# Designing an antibody Fv against a bacterial UPF0033 domain

An arginine stands out from a loop of the target, a bacterial UPF0033 domain-containing protein. The site around it combines acidic side chains with aliphatic patches on strands and a helix.

The target sequence: MTSAKILDVRGLSCPEPAMLTREALLSLGKGTLIVLSDSATSCHNIERTGKLAGWKAEVADEDDHSYRITLTK

The starting antibody Fv: VH: QVQLVQSGAEVKKPGSSVKVSCKASGYTFTSYQINWVRQAPGQGLEWMGWIYPRDDKTYYNPKFKGRVTITADKSTSTAYMELSSLRSEDTAVYYCARNDRGNQLAYWGQGTTVTVSS VL: DIVMTQSPDSLAVSLGERATINCRSSQSLSGLLLFHMLEWYQQKPGQPPKLLIYKASTRASGVPDRFSGSGSGTDFTLTISSLQAEDVAVYYCFHNFINDYTFGGGTKVEIK

Here is the predicted structure of the unmutated complex.
């Protein structure tokens, strides 16, 4: 429960956020990945990438203008 | 300005524990991970683990997983690293470091010297 | 797990000359983006490490132009084009991706 994985793709340009997310999901196989993004476009692409890979996705807005995408499988 | 200020030097006996603090300021504490890195005298850097204070998620270097505990206190913006069952080879400088966006370790504390001697 | 191996262990370079430091990963970091998790840190005596290069080749803020990073696959290089006295330090490469957090062993750079 306390061993989470976090992928911070804030500051990265399209398509890097979604591509790194896909690499991380393949490396993990299952579990929980938290992705931190700083654009609505990257957030949407990350969510879609996760769902297409068979992961459930939840998105939350953060008070620092970032997005938290929680991917679970 | 982002600052990480660590607790003072410690002298410990083998078999005991040490808890090093890292007080953060100049940013939203819950938005970034705090990493712990150590350096034995004359040796290289060794990554120990991180905490994400927003939800207390942690990840540990497997070499330390049984002996290291990383925690955070959001009310004081302070991260802690506790290393148990100390041995002489745990003599090192212990650093905390905050990631910047994109995961690189951009901000470092001043280091805390821990000496383990009989 | 990925092991990062630096060479040489130490390097003596005359002022104004080029210093070249190598870092090799035990597995290829090829794939368009994995080498973007390759960083270089400088540590001067008695100081904490300082970020120099991230994403293999991007200089951190305030880092002089004489520092450059390059490489891909398993082989990465930090170059100091004209060594200055303040560049005496130990230099570390670091690979940082979700399951891999590994420093190289360090390269000590000294004035010849």
């Amino acid at each position: 429960m306390t061993s989470a994985k976090i992928l911070d793709v804030r500051g990265l340009s399209c398509p890097e956020p979604a591509m790194l997310t896909r690499e991380a999901l393949l490396s993990l196989g299952k579990g929980t990945l938290i992705v931190l993004s700083d654009s609505a476009t990257s957030c949407h692409n990350i969510e879609r990438t996760g769902k297409l890979a068979g992961w459930k996705a939840e998105v939350a807005d953060e008070d620092d203008h970032s997005y938290r995408i929680t991917l679970t499988k | 300005q982002v600052q990480l200020v660590q607790s003072g030097a410690e002298v410990k006996k083998p078999g005991s524990s040490v808890k090093v603090s890292c007080k953060a300021s100049g940013y939203t504490f819950t938005s970034y991970q705090i990493n712990w890195v150590r350096q034995a005298p004359g040796q290289g850097l060794e990554w120990m683990g991180w905490i994400y204070p927003r939800d207390d998620k942690t990840y540990y270097n497997p070499k330390f997983k049984g002996r290291v505990t990383i925690t955070a206190d959001k009310s004081t913006s302070t991260a802690y690293m506790e290393l148990s069952s100390l041995r002489s080879e745990d003599t090192a400088v212990y650093y905390c470091a905050r990631n910047d966006r994109g995961n690189q370790l951009a901000y470092w504390g001043q280091g805390t010297t821990v000496t383990v001697s009989s | 797990d990925i092991v990062m191996t630096q060479s040489p262990d130490s390097l003596a370079v005359s002022l104004g000359e080029r210093a070249t430091i190598n870092c090799r990963s035990s597995q290829s970091l090829s794939g368009l983006l994995l080498f973007h998790m390759l960083e270089w840190y400088q540590q001067k005596p008695g100081q904490p490490p300082k970020l120099l290069i991230y994403k293999a080749s991007t200089r951190a803020s305030g880092v002089p132009d004489r520092f450059s990073g390059s490489g891909s696959g398993t082989d990465f290089t930090l170059t100091i084009s004209s060594l200055q006295a303040e560049d005496v330090a130990v230099y570390y490469c670091f690979h940082n991706f979700i399951n891999d957090y590994t420093f190289g062993g360090g390269t000590k750079v000294e004035i010849k």

Everything said here about structures and binding is computed, and none of it has been measured in an experiment. Binder residues are marked VH or VL, and numbering is sequential along each chain. Each round mutates the template, meaning the best design so far.

In the starting model, VH surrounds target Arg10, covers Ile6 and Leu36 on the target's strands and reaches its acidic Glu62 and Asp63. VL lies mainly along the target helix from Glu16 to Leu28.

## Round 1

What happens with VL L33F in CDR-L1 and VL I98Y in CDR-L3? The pair is predicted to impair binding severely, so the template stays.

VL Leu33 rests against target Glu16 and Met19, while VL Ile98 sits among target Leu7, Ala24 and Leu28. The mutant cannot be placed reliably. Rings may be too bulky for these spots, but neither mutation can be blamed alone.

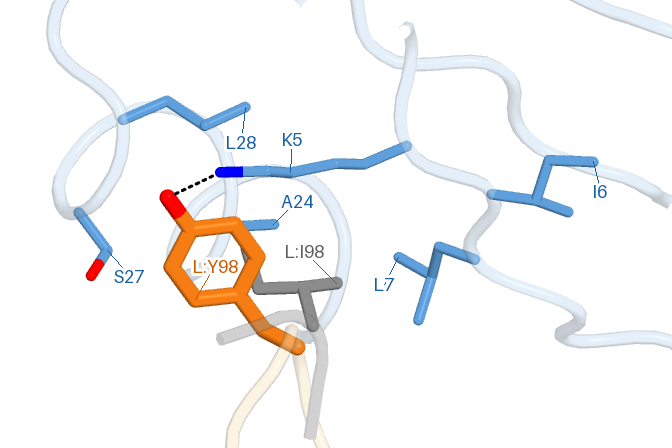
VL I98Y near target Leu7, Ala24 and Leu28, with the old side chain gray, the new one orange and target residues blue. Here and below, any dashes link polar atoms that lie close in one sampled model; the description keeps to bonds found in a majority of the models.

## Round 2

How does VH D55G in CDR-H2 fare alongside VL I98T? This variant is far less likely to bind, by the model, and is dropped.

VH Asp55 forms a salt bridge with target Arg68, which glycine cannot do. Threonine offers the aliphatic patch around VL Ile98 a smaller, more polar partner. Either loss could matter, though the mutant's position is too uncertain to tell.

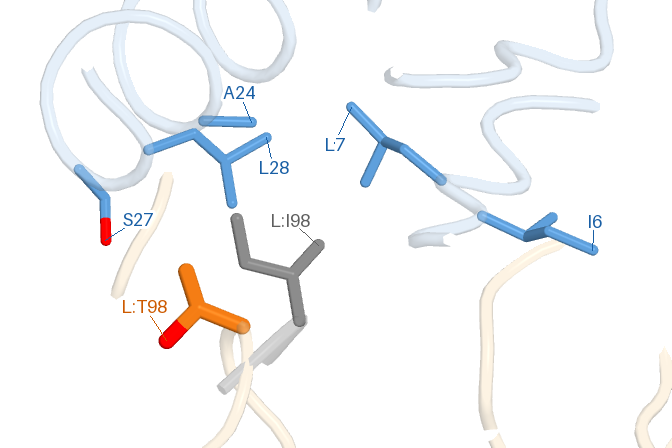
VL I98T, laid onto the template's pose, near target Leu7, Ala24 and Leu28.

## Round 3

What does VH R54L do in CDR-H2? It is inferior by the score and is not kept.

VH Arg54 lies against target Glu62 and forms salt bridges with it and target Asp63. No dependable pose emerges for the mutant, but this acidic patch probably favors a positive charge that leucine lacks.

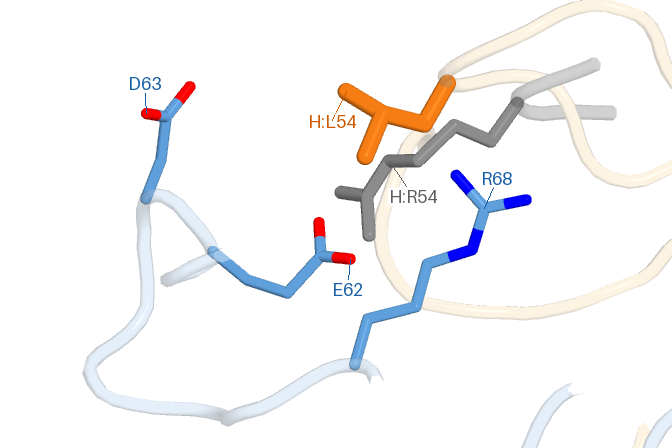
VH R54L beside target Glu62, Asp63 and Arg68.

## Round 4

What if VH R54T is combined with VH G102E in CDR-H3? Binding is predicted to be greatly impaired, and the template is unchanged.

Threonine likewise cannot reproduce the salt bridges of VH Arg54. VH Gly102 makes a backbone-to-backbone hydrogen bond with target Arg10, a close approach that glutamate might disturb. With no trustworthy placement of the mutant, both explanations remain inferences.

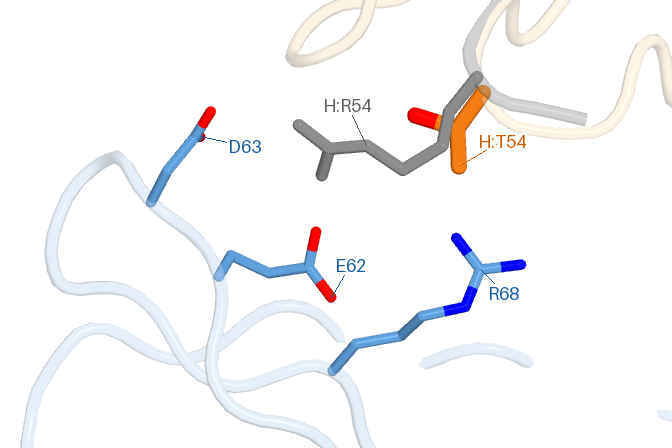
VH R54T, superimposed on the template's pose, with target Glu62, Asp63 and Arg68.

## Round 5

How do VH Y32L in CDR-H1 and VH Y52L in CDR-H2 compare with the template? Together they are far inferior by the score and are discarded.

VH Tyr32 leans on target Arg10, and VH Tyr52 covers target Ile6 and Leu36. Leucine is hydrophobic but lacks tyrosine's reach, flat face and hydroxyl. One or both positions may need these features, although the new contacts are unresolved.

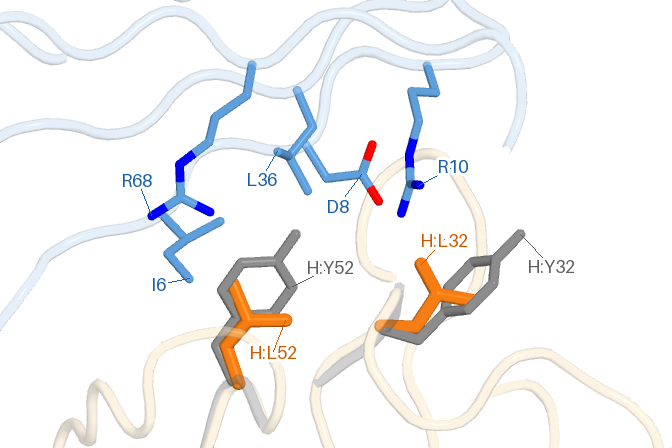
VH Y52L and Y32L, laid onto the template's pose, near target Ile6, Arg10 and Leu36.

## Round 6

What follows from VH Y59I in CDR-H2 plus VL M37L in CDR-L1? The design is less likely to bind, by the model, so neither is kept.

VH Tyr59 contacts target Lys5, and VL Met37 meets target Leu20. Branched replacements may fit less well than a flat ring and a flexible methionine, but the model settles on no pose that could show this.

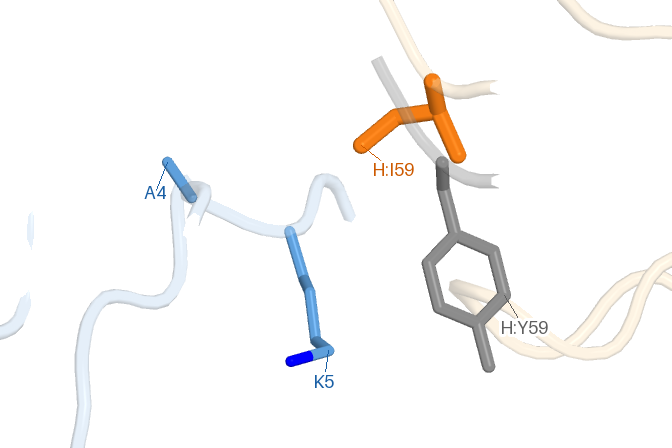
VH Y59I next to target Ala4 and Lys5.

## Round 7

What is the effect of VH D55L alone? It is predicted to improve binding and enters the template.

The salt bridge from VH Asp55 to target Arg68 gives way to packing of leucine against that arginine. Arginine has a nonpolar stem, and covering it may be worth more than an exposed ion pair. Contacts also shift along the helix: VL Leu33 trades target Met19 for Glu23, VL His36 loses its hydrogen bond to target Glu16, and VL Phe97 leaves target Glu23.

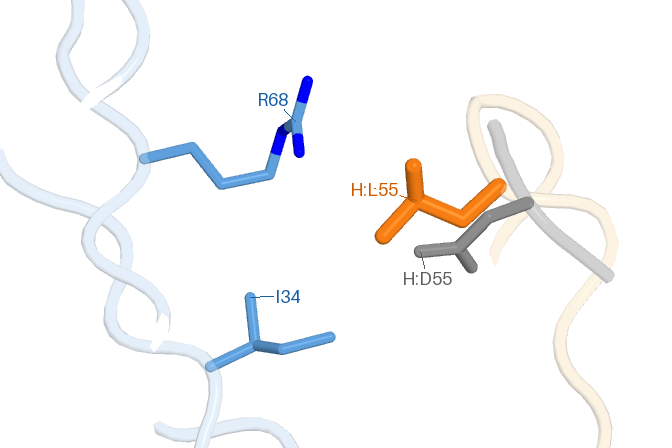
VH D55L with target Ile34 and Arg68.

## Round 8

Where do VL L32F in CDR-L1 and VL N99E in CDR-L3 lead? The result is much inferior by the score and is set aside.

In the template, VL Leu32 only grazes target Glu23, and VL Asn99 brushes target Ala4, Lys5 and Ile6. The mutant docks differently, with VL Phe32 on target Glu47, outside the original site, and VL Glu99 without a stable partner. The new contact therefore seems to reflect a displaced binder.

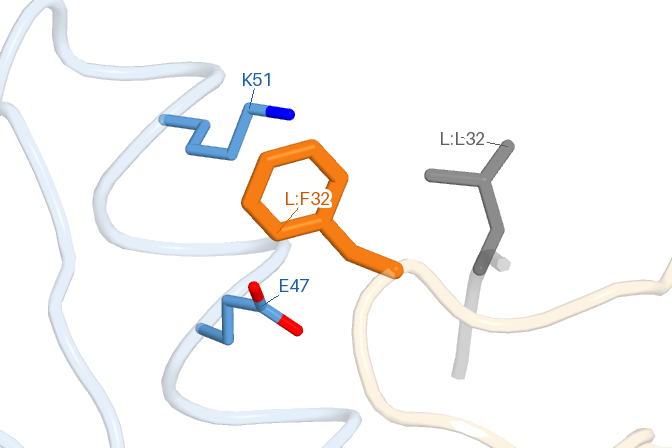
VL L32F near target Glu47 and Lys51, with the old binder laid onto the new pose.

## Round 9

What comes of VH Q33F in CDR-H1 with VL H36Y in CDR-L1? This design is more likely to bind, by the model, and both mutations join the template.

VH Gln33 hardly reaches target Ile6, whereas phenylalanine packs against target Ile6, Asp8 and Leu36. VL His36 has no consistent contact, whereas tyrosine lies on target Glu16, Met19 and Leu20 and hydrogen-bonds to the glutamate. Meanwhile, target Arg10 loses contact with VH Tyr32 and comes close to the like charge of VH Arg101. Both new rings plausibly fill unused space, but their contributions cannot be separated.

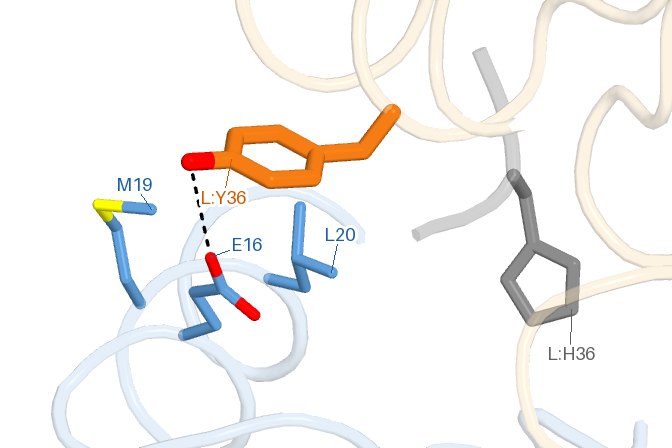
VL H36Y by target Glu16, Met19 and Leu20, with the old binder laid onto the new pose.

## Round 10

How does VH L55Y change the picture? It is superior by the score and is carried forward.

Leucine contacts only target Arg68. Tyrosine keeps that contact, extends to target Ile6, Leu36 and Glu62, and hydrogen-bonds to the glutamate. A ring with a polar tip appears well suited to this border between hydrophobic and charged surface. Elsewhere, VH Tyr52 gains a hydrogen bond to target Arg10, VL Met37 and Phe97 regain target Leu20 and Glu23 respectively, and VL Lys55 leaves target Leu12.

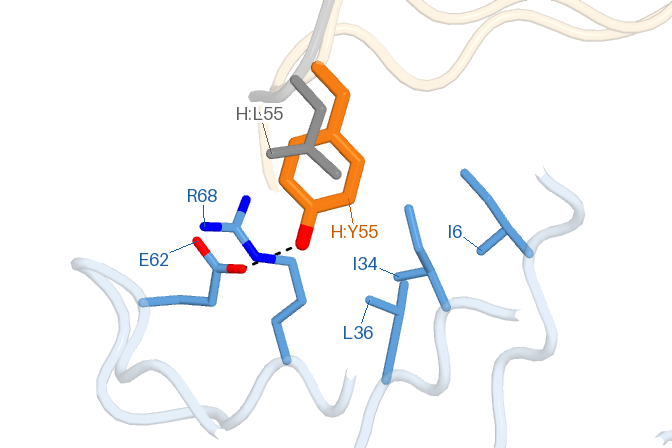
VH L55Y among target Ile6, Leu36, Glu62 and Arg68.

## Round 11

What does VH G102R bring to CDR-H3? It is predicted to impair binding, so glycine stays.

VH Gly102 only skims target Arg10 and Leu12. Arginine packs against that leucine and hydrogen-bonds to the backbone of target Gly11. VL gains some helix contacts too, but VL Met37 loses target Leu20, VL Phe97 loses target Glu23, and VH Phe33 loses target Asp8. Making room for arginine may cost more than its contacts return.

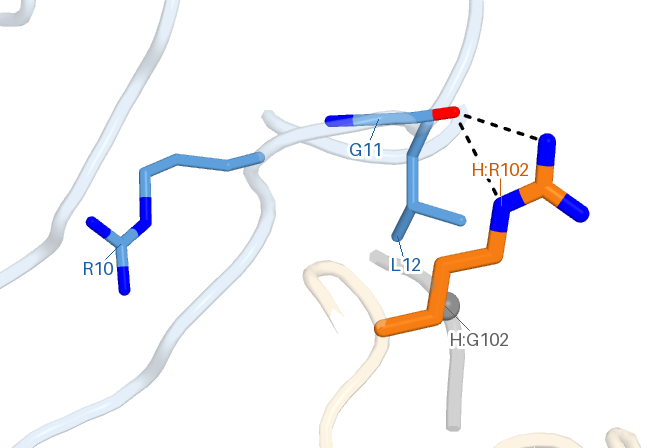
VH G102R beside target Arg10, Gly11 and Leu12.

## Round 12

How does the template respond to VH F33H? The mutant is much less likely to bind, by the model, and is rejected.

Where VH Phe33 covers target Ile6, Asp8 and Leu36, histidine keeps only a faint touch on the isoleucine. The hydrogen bond from VH Tyr52 to target Arg10 disappears, although VL Tyr36 gains one to target Glu16. A smaller, more polar ring probably leaves the strand patch poorly covered.

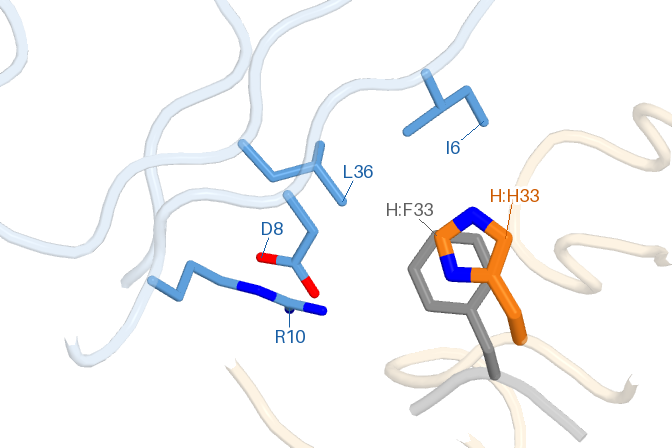
VH F33H with target Ile6, Asp8, Arg10 and Leu36.

## Round 13

What about VH R101Q in CDR-H3? It proves inferior by the score, and arginine remains.

VH Arg101 packs against target Arg10 and Gly11 despite the neighboring positive charges. Glutamine removes that repulsion but scarcely reaches either residue, and VL Phe97 loses target Glu23. The packing apparently outweighs the electrostatic cost.

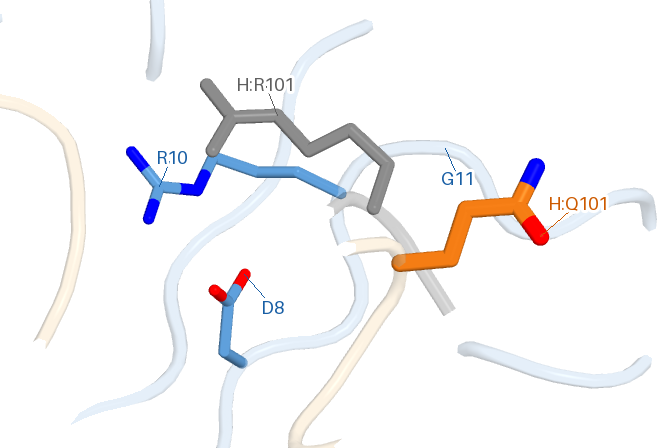
VH R101Q near target Asp8, Arg10 and Gly11.

## Round 14

What do VL N99Y and VL Y101W do in CDR-L3? They are predicted to impair binding sharply and are not adopted.

VL Asn99 rests on target Lys5, but the mutant takes another pose, with VL Tyr99 against target Arg22. VL position 101 has no lasting target contact as either tyrosine or tryptophan. Added bulk may reshape the loop, though the contacts do not explain the move.

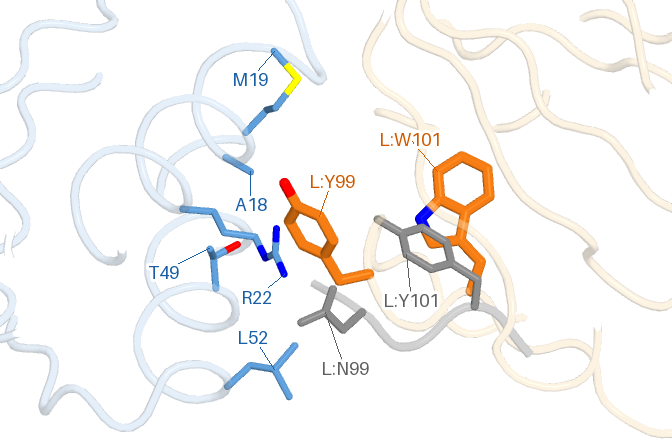
VL N99Y and Y101W near target Met19, Arg22 and Leu52, with the old binder laid onto the new pose.

## Round 15

How does VH F33L fare? It is far inferior by the score, and phenylalanine is retained.

Like histidine, leucine gives up the packing against target Asp8 and Leu36 and only grazes target Ile6. VH Tyr52 again loses its hydrogen bond to target Arg10, and VH Tyr55 slips from target Ile6 and Leu36 to Ile34. New contacts from VH Tyr59 and VL Ile98 do not compensate. Hydrophobicity alone seems insufficient, and the phenyl ring may also support the neighboring tyrosines.

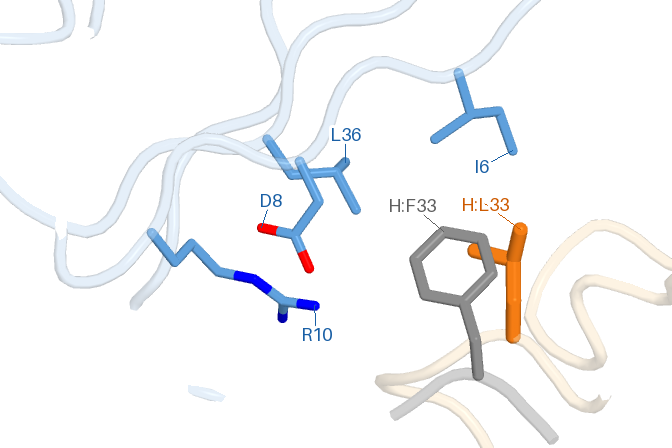
VH F33L with target Ile6, Asp8, Arg10 and Leu36.

## The resulting design

The best design comes from round 10 and carries VH Q33F, VH D55Y and VL H36Y. It is far superior to the start by the score, and its interface is predicted with confidence.

Its sequence: VH: QVQLVQSGAEVKKPGSSVKVSCKASGYTFTSYFINWVRQAPGQGLEWMGWIYPRYDKTYYNPKFKGRVTITADKSTSTAYMELSSLRSEDTAVYYCARNDRGNQLAYWGQGTTVTVSS VL: DIVMTQSPDSLAVSLGERATINCRSSQSLSGLLLFYMLEWYQQKPGQPPKLLIYKASTRASGVPDRFSGSGSGTDFTLTISSLQAEDVAVYYCFHNFINDYTFGGGTKVEIK

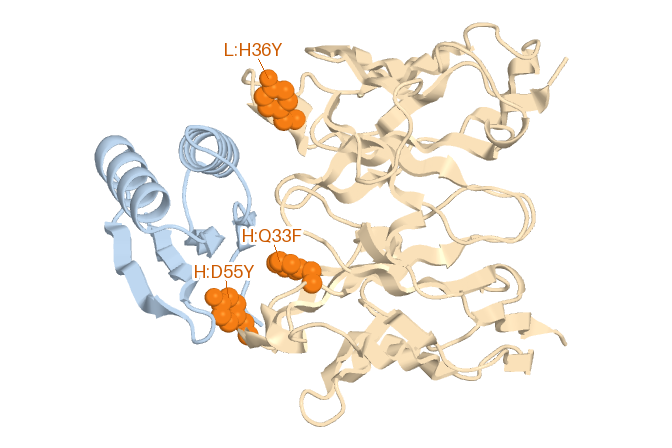
The final complex, with the target pale blue, the binder pale orange and side chains that differ from the start as orange spheres.

## What this target wants from a binder

The predictions favor aromatic cover over target Ile6 and Leu36, supplied by VH Phe33, Trp50, Tyr52 and Tyr55. The evidence is clearest at VH position 33, where phenylalanine far outperforms histidine and leucine, and at VH position 55, where tyrosine beats leucine and leucine beats aspartate.

Around this cluster, they favor a positive VH Arg54 facing target Glu62, Asp63 and Asp64, a long VH Arg101 against target Arg10 and Gly11, and a small VH Gly102. Polar VH Ser31 and Asn99, never mutated, hydrogen-bond to target Asp64 and Asp8 respectively.

On the helix, the final model places hydrophobic VL Met37 and Phe97 over target Leu20 and pairs VL Lys55 with target Glu16. The role of VL Tyr36 is less certain, since it is never tested alone and its contacts do not persist in that model.

The predictions argue against shrinking VH Phe33, neutralizing VH Arg54 or Arg101, and putting a large charged residue at VH position 102. They also suggest caution with bulkier rings at VL positions 32, 33, 98, 99 and 101, although that evidence comes only from paired mutations.